Student: A phenylalanine juts from a helix at this site, with the starting binder's helices and loops gathered around it. The target is a thioesterase domain-containing protein from Strophariaceae.

Target sequence: MSTPNKHWPALSELSPDDSLHISPEAISRISGNAPLSIKEAAVLWYRLLGFRGEKGFGYAVRRRLEVKEVAVEPSPDDPEKLSAKMVCELEVVPDMCNAEGVLSHGCMAGLMDEGSAIALLLMRLTEGGDHVIGVSQTLNVFFHHPAPGVGSRIRIVNRSVSTQDEVGCCQSEIWDIQNHRLIVTGSQLQMMPSTPAPSAGKNQD

Starting binder: GVKVQAKQTPTSITAKLTNLDYEKYKKMFGKYLDDEELFFFFAVLALDRPPADFDFVSGDYDPDTQILIVKLRFKN

The predicted pose of the binder on its target:
Amino acid sequence: MSTPNKHWPALSELSPDDSLHISPEAISRISGNAPLSIKEAAVLWYRLLGFRGEKGFGYAVRRRLEVKEVAVEPSPDDPEKLSAKMVCELEVVPDMCNAEGVLSHGCMAGLMDEGSAIALLLMRLTEGGDHVIGVSQTLNVFFHHPAPGVGSRIRIVNRSVSTQDEVGCCQSEIWDIQNHRLIVTGSQLQMMPSTPAPSAGKNQD
Amino acid sequence: GVKVQAKQTPTSITAKLTNLDYEKYKKMFGKYLDDEELFFFFAVLALDRPPADFDFVSGDYDPDTQILIVKLRFKN
Repeated sequence: MSTPNKHWPALSELSPDDSLHISPEAISRISGNAPLSIKEAAVLWYRLLGFRGEKGFGYAVRRRLEVKEVAVEPSPDDPEKLSAKMVCELEVVPDMCNAEGVLSHGCMAGLMDEGSAIALLLMRLTEGGDHVIGVSQTLNVFFHHPAPGVGSRIRIVNRSVSTQDEVGCCQSEIWDIQNHRLIVTGSQLQMMPSTPAPSAGKNQD
Repeated sequence: GVKVQAKQTPTSITAKLTNLDYEKYKKMFGKYLDDEELFFFFAVLALDRPPADFDFVSGDYDPDTQILIVKLRFKN
């Protein structure tokens, strides 16, 4: 009885389609019209952020986060303008909560920061851009209703708004699924890493 | 897809990842992760464990066979 009691499952017991959550089968279960490559990018970028994240709700929260839908769809206000949408769901557990036992503002802000940034990345990838997340300039957050406690499921809806050469805008909202309430909305402005201005383009004044 | 096998001792684990198209992921993440960091990233994904549990020891990728072998040491 002196052997360690923590035992990982044998890796031969894992489904090959789920071993990295990058198998075509696992990615194909994500709804929405985005290509498989864009759905894969959404999942892997969340994993990367969890891999490098050190803020309170690090790897464990991001590991449990479920990407439910990835789509690239026309804007409601202009059918020629595309927007990326990424919908995630997550069950609220104690390590996401404040001392009052409700989902903390910091966790919600972190979820919106990351989710909206990934949605913006997905739109840029759809446009033929590189795998680069920009640098957050602002994150504006507006709370509408009290956050739920442990056991509630939340839905994080992330959207790209605009993808300029060096500036992008994205937004998120978080819903309390069981109570049918919008908890919080947020918008983020991102600046892409600097590149030399092209001398041939007249858009350089 | 990518398949994974592992051997474990009380202080370490070695993960073998097969069918890994590493160049695809290097293109995706290479601006943010060097080769060793990316080896570590895939190993912890495959093991389904937080990176904070480990120190990275070594990694070896063979592009001809698409096999990645990563050695990790448990931190505690």

What are our answers based on?

Tutor: Every structure and outcome here is a model's prediction about the interface, and none is a laboratory measurement.

Student: The first step is Q8R+I13W. The binder's Gln8 grazes the target's Trp8, and its Ile13 packs against that ring.

Tutor: The pair is expected to make little difference, so the start remains the current lead. Arg8 packs on the target's tryptophan while the binder's Trp13 finds no stable contact, perhaps an even trade.

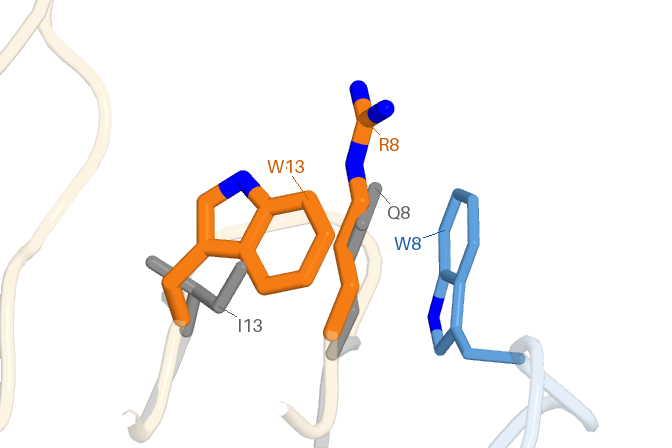
Q8R+I13W near target Trp8, with the old binder overlaid on the new pose, old side chains gray, new ones orange and target residues blue. These views use one predicted model apiece and draw its polar contacts as dashes; only those that persist from model to model count as bonds in the text.

Student: What about D48T? The binder's loop residue Asp48 forms a salt bridge with the target's Arg63.

Tutor: That is predicted to destabilize the complex. Thr48 still touches Arg63, but a neutral side chain cannot keep the salt bridge, which probably explains the loss.

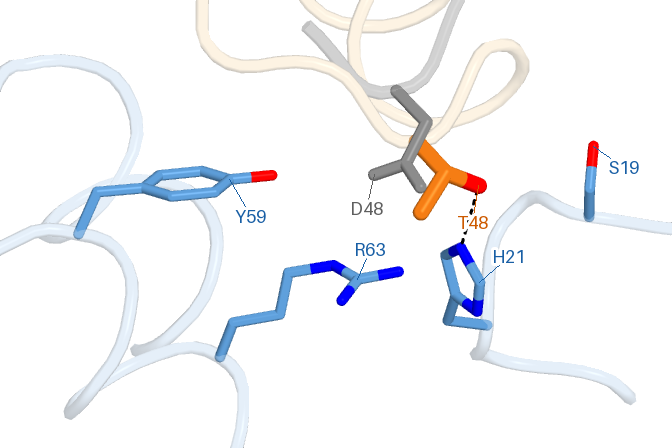
D48T with target Ser19, His21, Tyr59 and Arg63.

Student: And K24R? Lys24, in the binder's first helix, pairs with the target's Glu40.

Tutor: The prediction hardly moves, and the lead keeps lysine. Arginine makes the same salt bridge, so either positive side chain seems to serve.

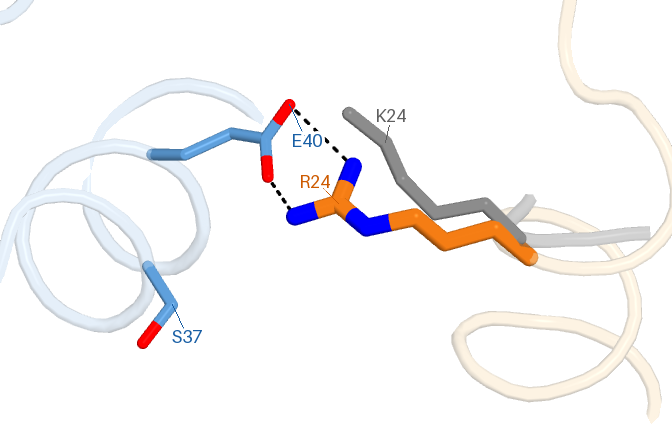
K24R with target Ser37 and Glu40.

Student: Next is M28K+F40R. The binder's Met28 rests on target Leu44 and His131, and its Phe40 on that jutting phenylalanine, Phe51.

Tutor: Together they are expected to hurt badly. The model cannot place the binder with confidence, so there are no new contacts to read. Putting charges against largely nonpolar surface is a plausible cause, though either substitution could be responsible.

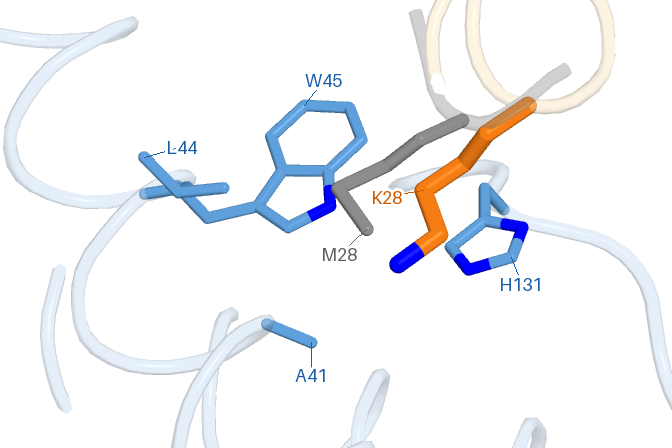
M28K overlaid on the earlier pose, with target Ala41, Leu44, Trp45 and His131.

Student: How about L17I+F74L, in the binder's strands? Leu17 brushes the target's Leu20, and Phe74 packs on its Trp8.

Tutor: This step is predicted to stabilize the complex and becomes the current lead. Neither new residue touches the target consistently. Binder Asp48 gains contact with His21, while binder Tyr25 loses its hydrogen bond to Glu40. These contacts don't readily explain the gain.

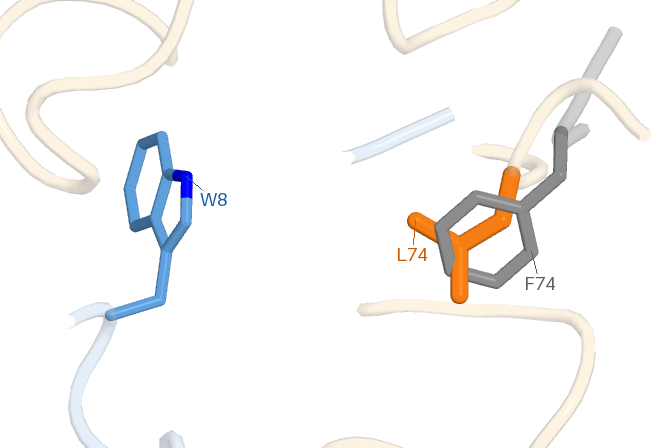
F74L with target Trp8.

Student: Then Y32K+R49P, in the binder's loops. Tyr32 packs on target Trp45 and Val132 and hydrogen-bonds to the backbone of Ile133. Arg49 lies against target Trp8.

Tutor: The pair is expected to hurt. Lys32 keeps only Trp45. Pro49 holds Trp8 and adds a backbone hydrogen bond to target Tyr59, and Tyr25 regains its bond, but binder Leu33 leaves Phe51 and binder Pro50 leaves Tyr59. Losing tyrosine's ring and hydroxyl may be the cost, though the proline could contribute.

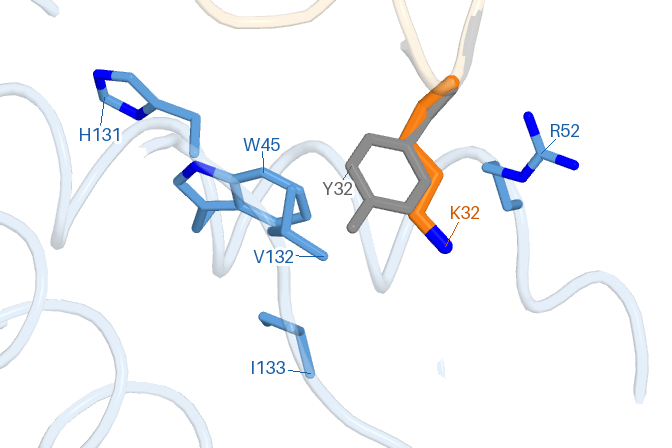
Y32K with target Trp45, Arg52, His131, Val132 and Ile133.

Student: What of F41P+L45I, in the binder's second helix? Phe41 packs on target Arg47, Leu48 and Phe51, and Leu45 on Leu20 and Arg47.

Tutor: They are predicted to destabilize the complex severely, leaving no trustworthy binding arrangement. Proline removes a broad ring and tends to break helices, so it is the likelier culprit, but isoleucine's share is unknown.

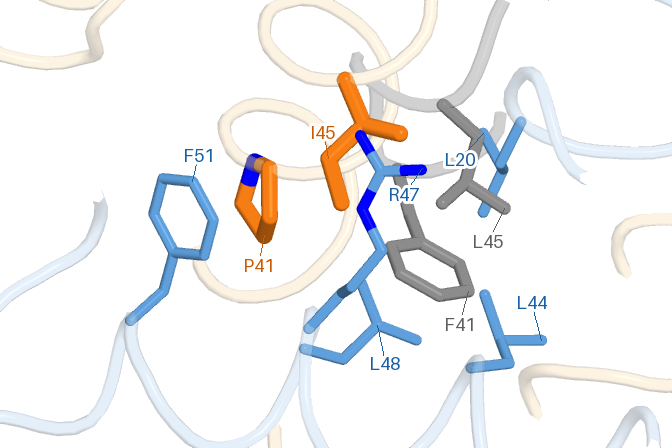
F41P+L45I with target Leu20, Leu44, Arg47, Leu48 and Phe51.

Student: And F42L alone? The binder's Phe42 only skims the target's Leu20.

Tutor: It is expected to help, and joins the current lead. Leu42 skims Leu20 too, while binder Ala6 and Arg49 lose their contacts with target Leu11 and Trp8. The benefit isn't evident in the contacts; leucine may simply fit better within the binder.

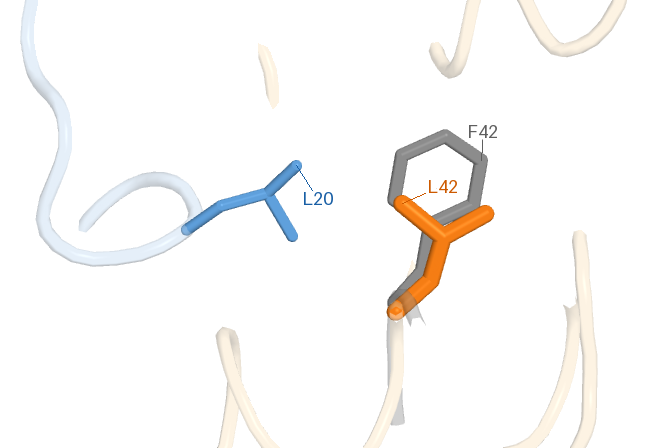
F42L with target Leu20.

Student: Now L45E+L74F. The binder's Leu45 lies against target Leu20, Ile22 and Arg47, and its Leu74 has no regular partner on the target.

Tutor: The model expects this to hurt. The binder shifts, and Glu45 forms a salt bridge with Arg47 but gives up Leu20 and Ile22. The restored Phe74 makes no steady contact. A charge pair may not repay the lost nonpolar packing, although undoing F74L could also matter.

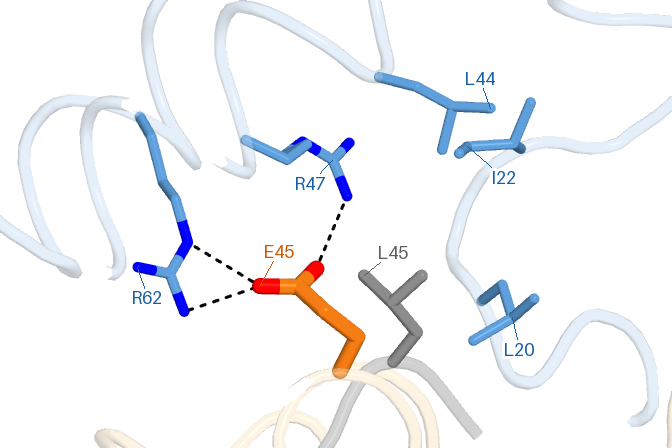
L45E with target Leu20, Ile22, Leu44, Arg47 and Arg62.

Student: What does P50V do? The binder's Pro50 sits on the target's Tyr59.

Tutor: Valine is predicted to destabilize the complex. The binder moves, and Val50 merely grazes target Trp8. Binder Pro51 trades Phe51 and Tyr59 for that tryptophan, and Ala6 regains Leu11. Proline's rigid ring probably holds this loop against the target's aromatic patch.

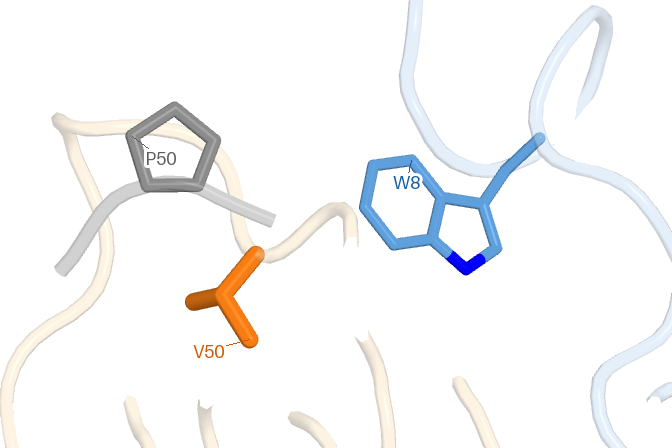
P50V near target Trp8, with the old binder overlaid on the new pose.

Student: And E23A? Glu23, in the binder's first helix, has no lasting target contact.

Tutor: No real change is expected, and the lead stays as it is. Ala23 doesn't engage the target either, which likely explains the indifference.

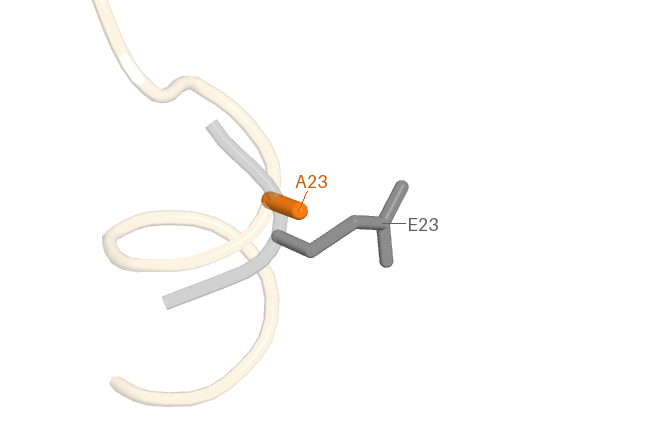
E23A, with no target residue near enough to draw.

Student: Next, L45M+L72V. The binder's Leu45 still touches Leu20, Ile22 and Arg47, while its strand residue Leu72 makes no consistent target contact.

Tutor: This is expected to help, and both substitutions enter the current lead. The binder shifts, with Met45 keeping Leu20 and Arg47 and reaching target Leu44 in place of Ile22. A flexible nonpolar chain may suit that surface. Val72 stays off the interface but could act through the binder's fold, so the credit can't be assigned.

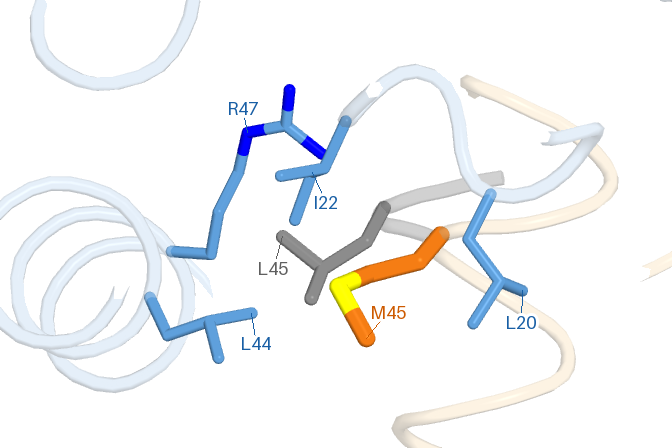
L45M with target Leu20, Ile22, Leu44 and Arg47.

Student: How about G30A+F41L? The binder's loop residue Gly30 has no steady target partner, and its Phe41 spans Arg47, Leu48 and Phe51.

Tutor: A large destabilization is predicted. Ala30 finds no partner, and Leu41 retains only Phe51. Binder Met28 gains Trp45, but Val44 loses Phe51 and Val2 loses a backbone hydrogen bond to target Ser19. Leucine seems too small to replace the ring, though alanine might also strain the loop.

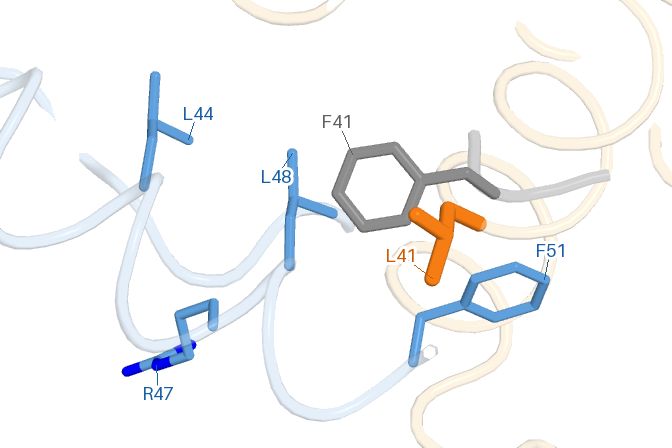
F41L with target Leu44, Arg47, Leu48 and Phe51.

Student: And F29V+E37D? The binder's Phe29 covers target Leu44, Trp45 and Leu48, while its Glu37 lightly touches Phe51.

Tutor: These are expected to hurt greatly. Val29 loses Trp45, and Asp37 stays marginal. Binder Phe41 picks up Leu44, but Leu33 slips off Phe51. Shrinking the ring probably leaves a gap, although both new residues also favor helices less.

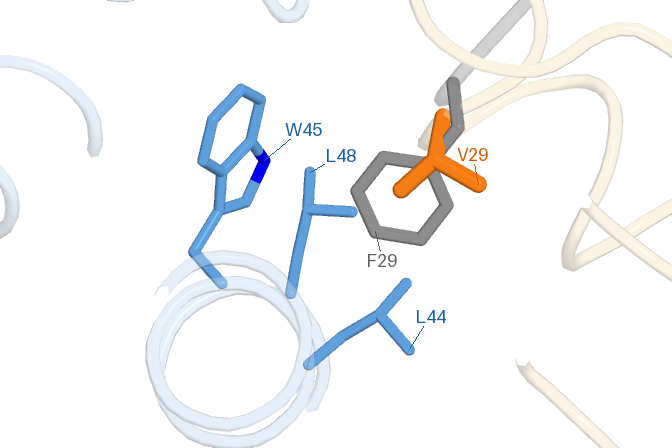
F29V with target Leu44, Trp45 and Leu48.

Student: What about A52E? Ala52, in a binder loop, makes no dependable target contact.

Tutor: The predicted stability is about the same, so alanine stays. Glu52 just reaches target Tyr59, and the binder shifts, with Val2 and Val4 losing their contacts with Ser19. The position seems too peripheral to matter much.

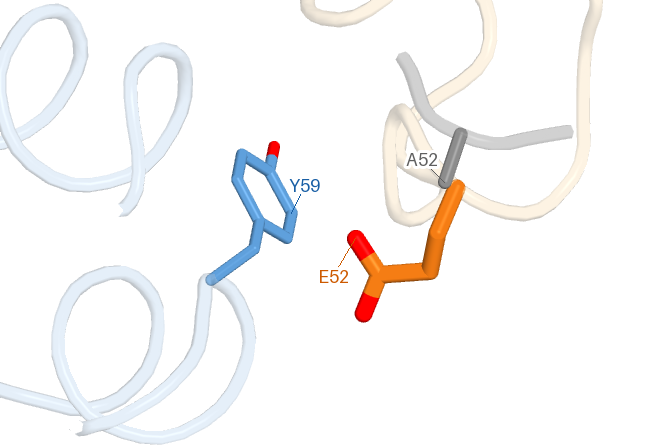
A52E with target Tyr59.

Student: Which design comes out best overall?

Tutor: The one carrying L17I+F42L+L45M+L72V+F74L. It is predicted to form a far more stable complex than the start, with a confidently modelled interface.

Final binder: GVKVQAKQTPTSITAKITNLDYEKYKKMFGKYLDDEELFFFLAVMALDRPPADFDFVSGDYDPDTQILIVKVRLKN

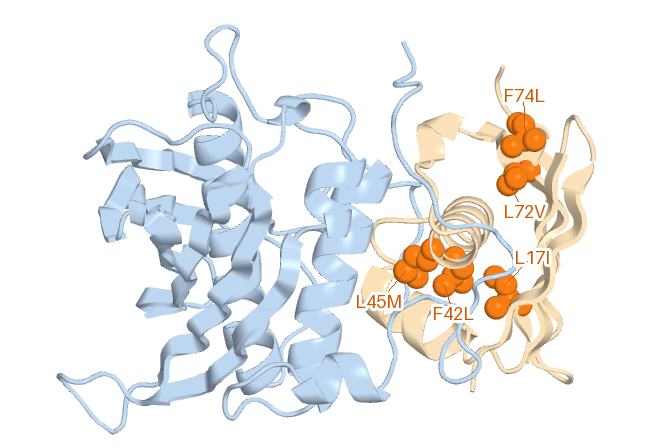
The final complex, with the target pale blue, the binder pale orange and side chains that differ from the start as orange spheres.

Student: So what does this target want from a binder?

Tutor: The predictions favor nonpolar cover for the target helix bearing Leu44, Trp45, Leu48 and Phe51. The binder supplies it with aromatic rings at 29, 40 and 41, supported by Met28, Leu33 and a flexible Met45. Around that core, they favor Tyr32 reaching the Ile133 backbone, a rigid Pro50 on Tyr59 and a negative Asp48 facing Arg63, with lysine or arginine at 24 opposite Glu40. Leucine at 42 is preferred to phenylalanine, and the gains also include aliphatic substitutions at 17, 72 and 74, away from steady target contact.

They disfavor charges at 28, 40 or 45, smaller side chains at 29 or 41, and proline within the second helix, though those warnings all come from paired substitutions. The most direct predictions argue against giving up the charge at 48 or the proline at 50.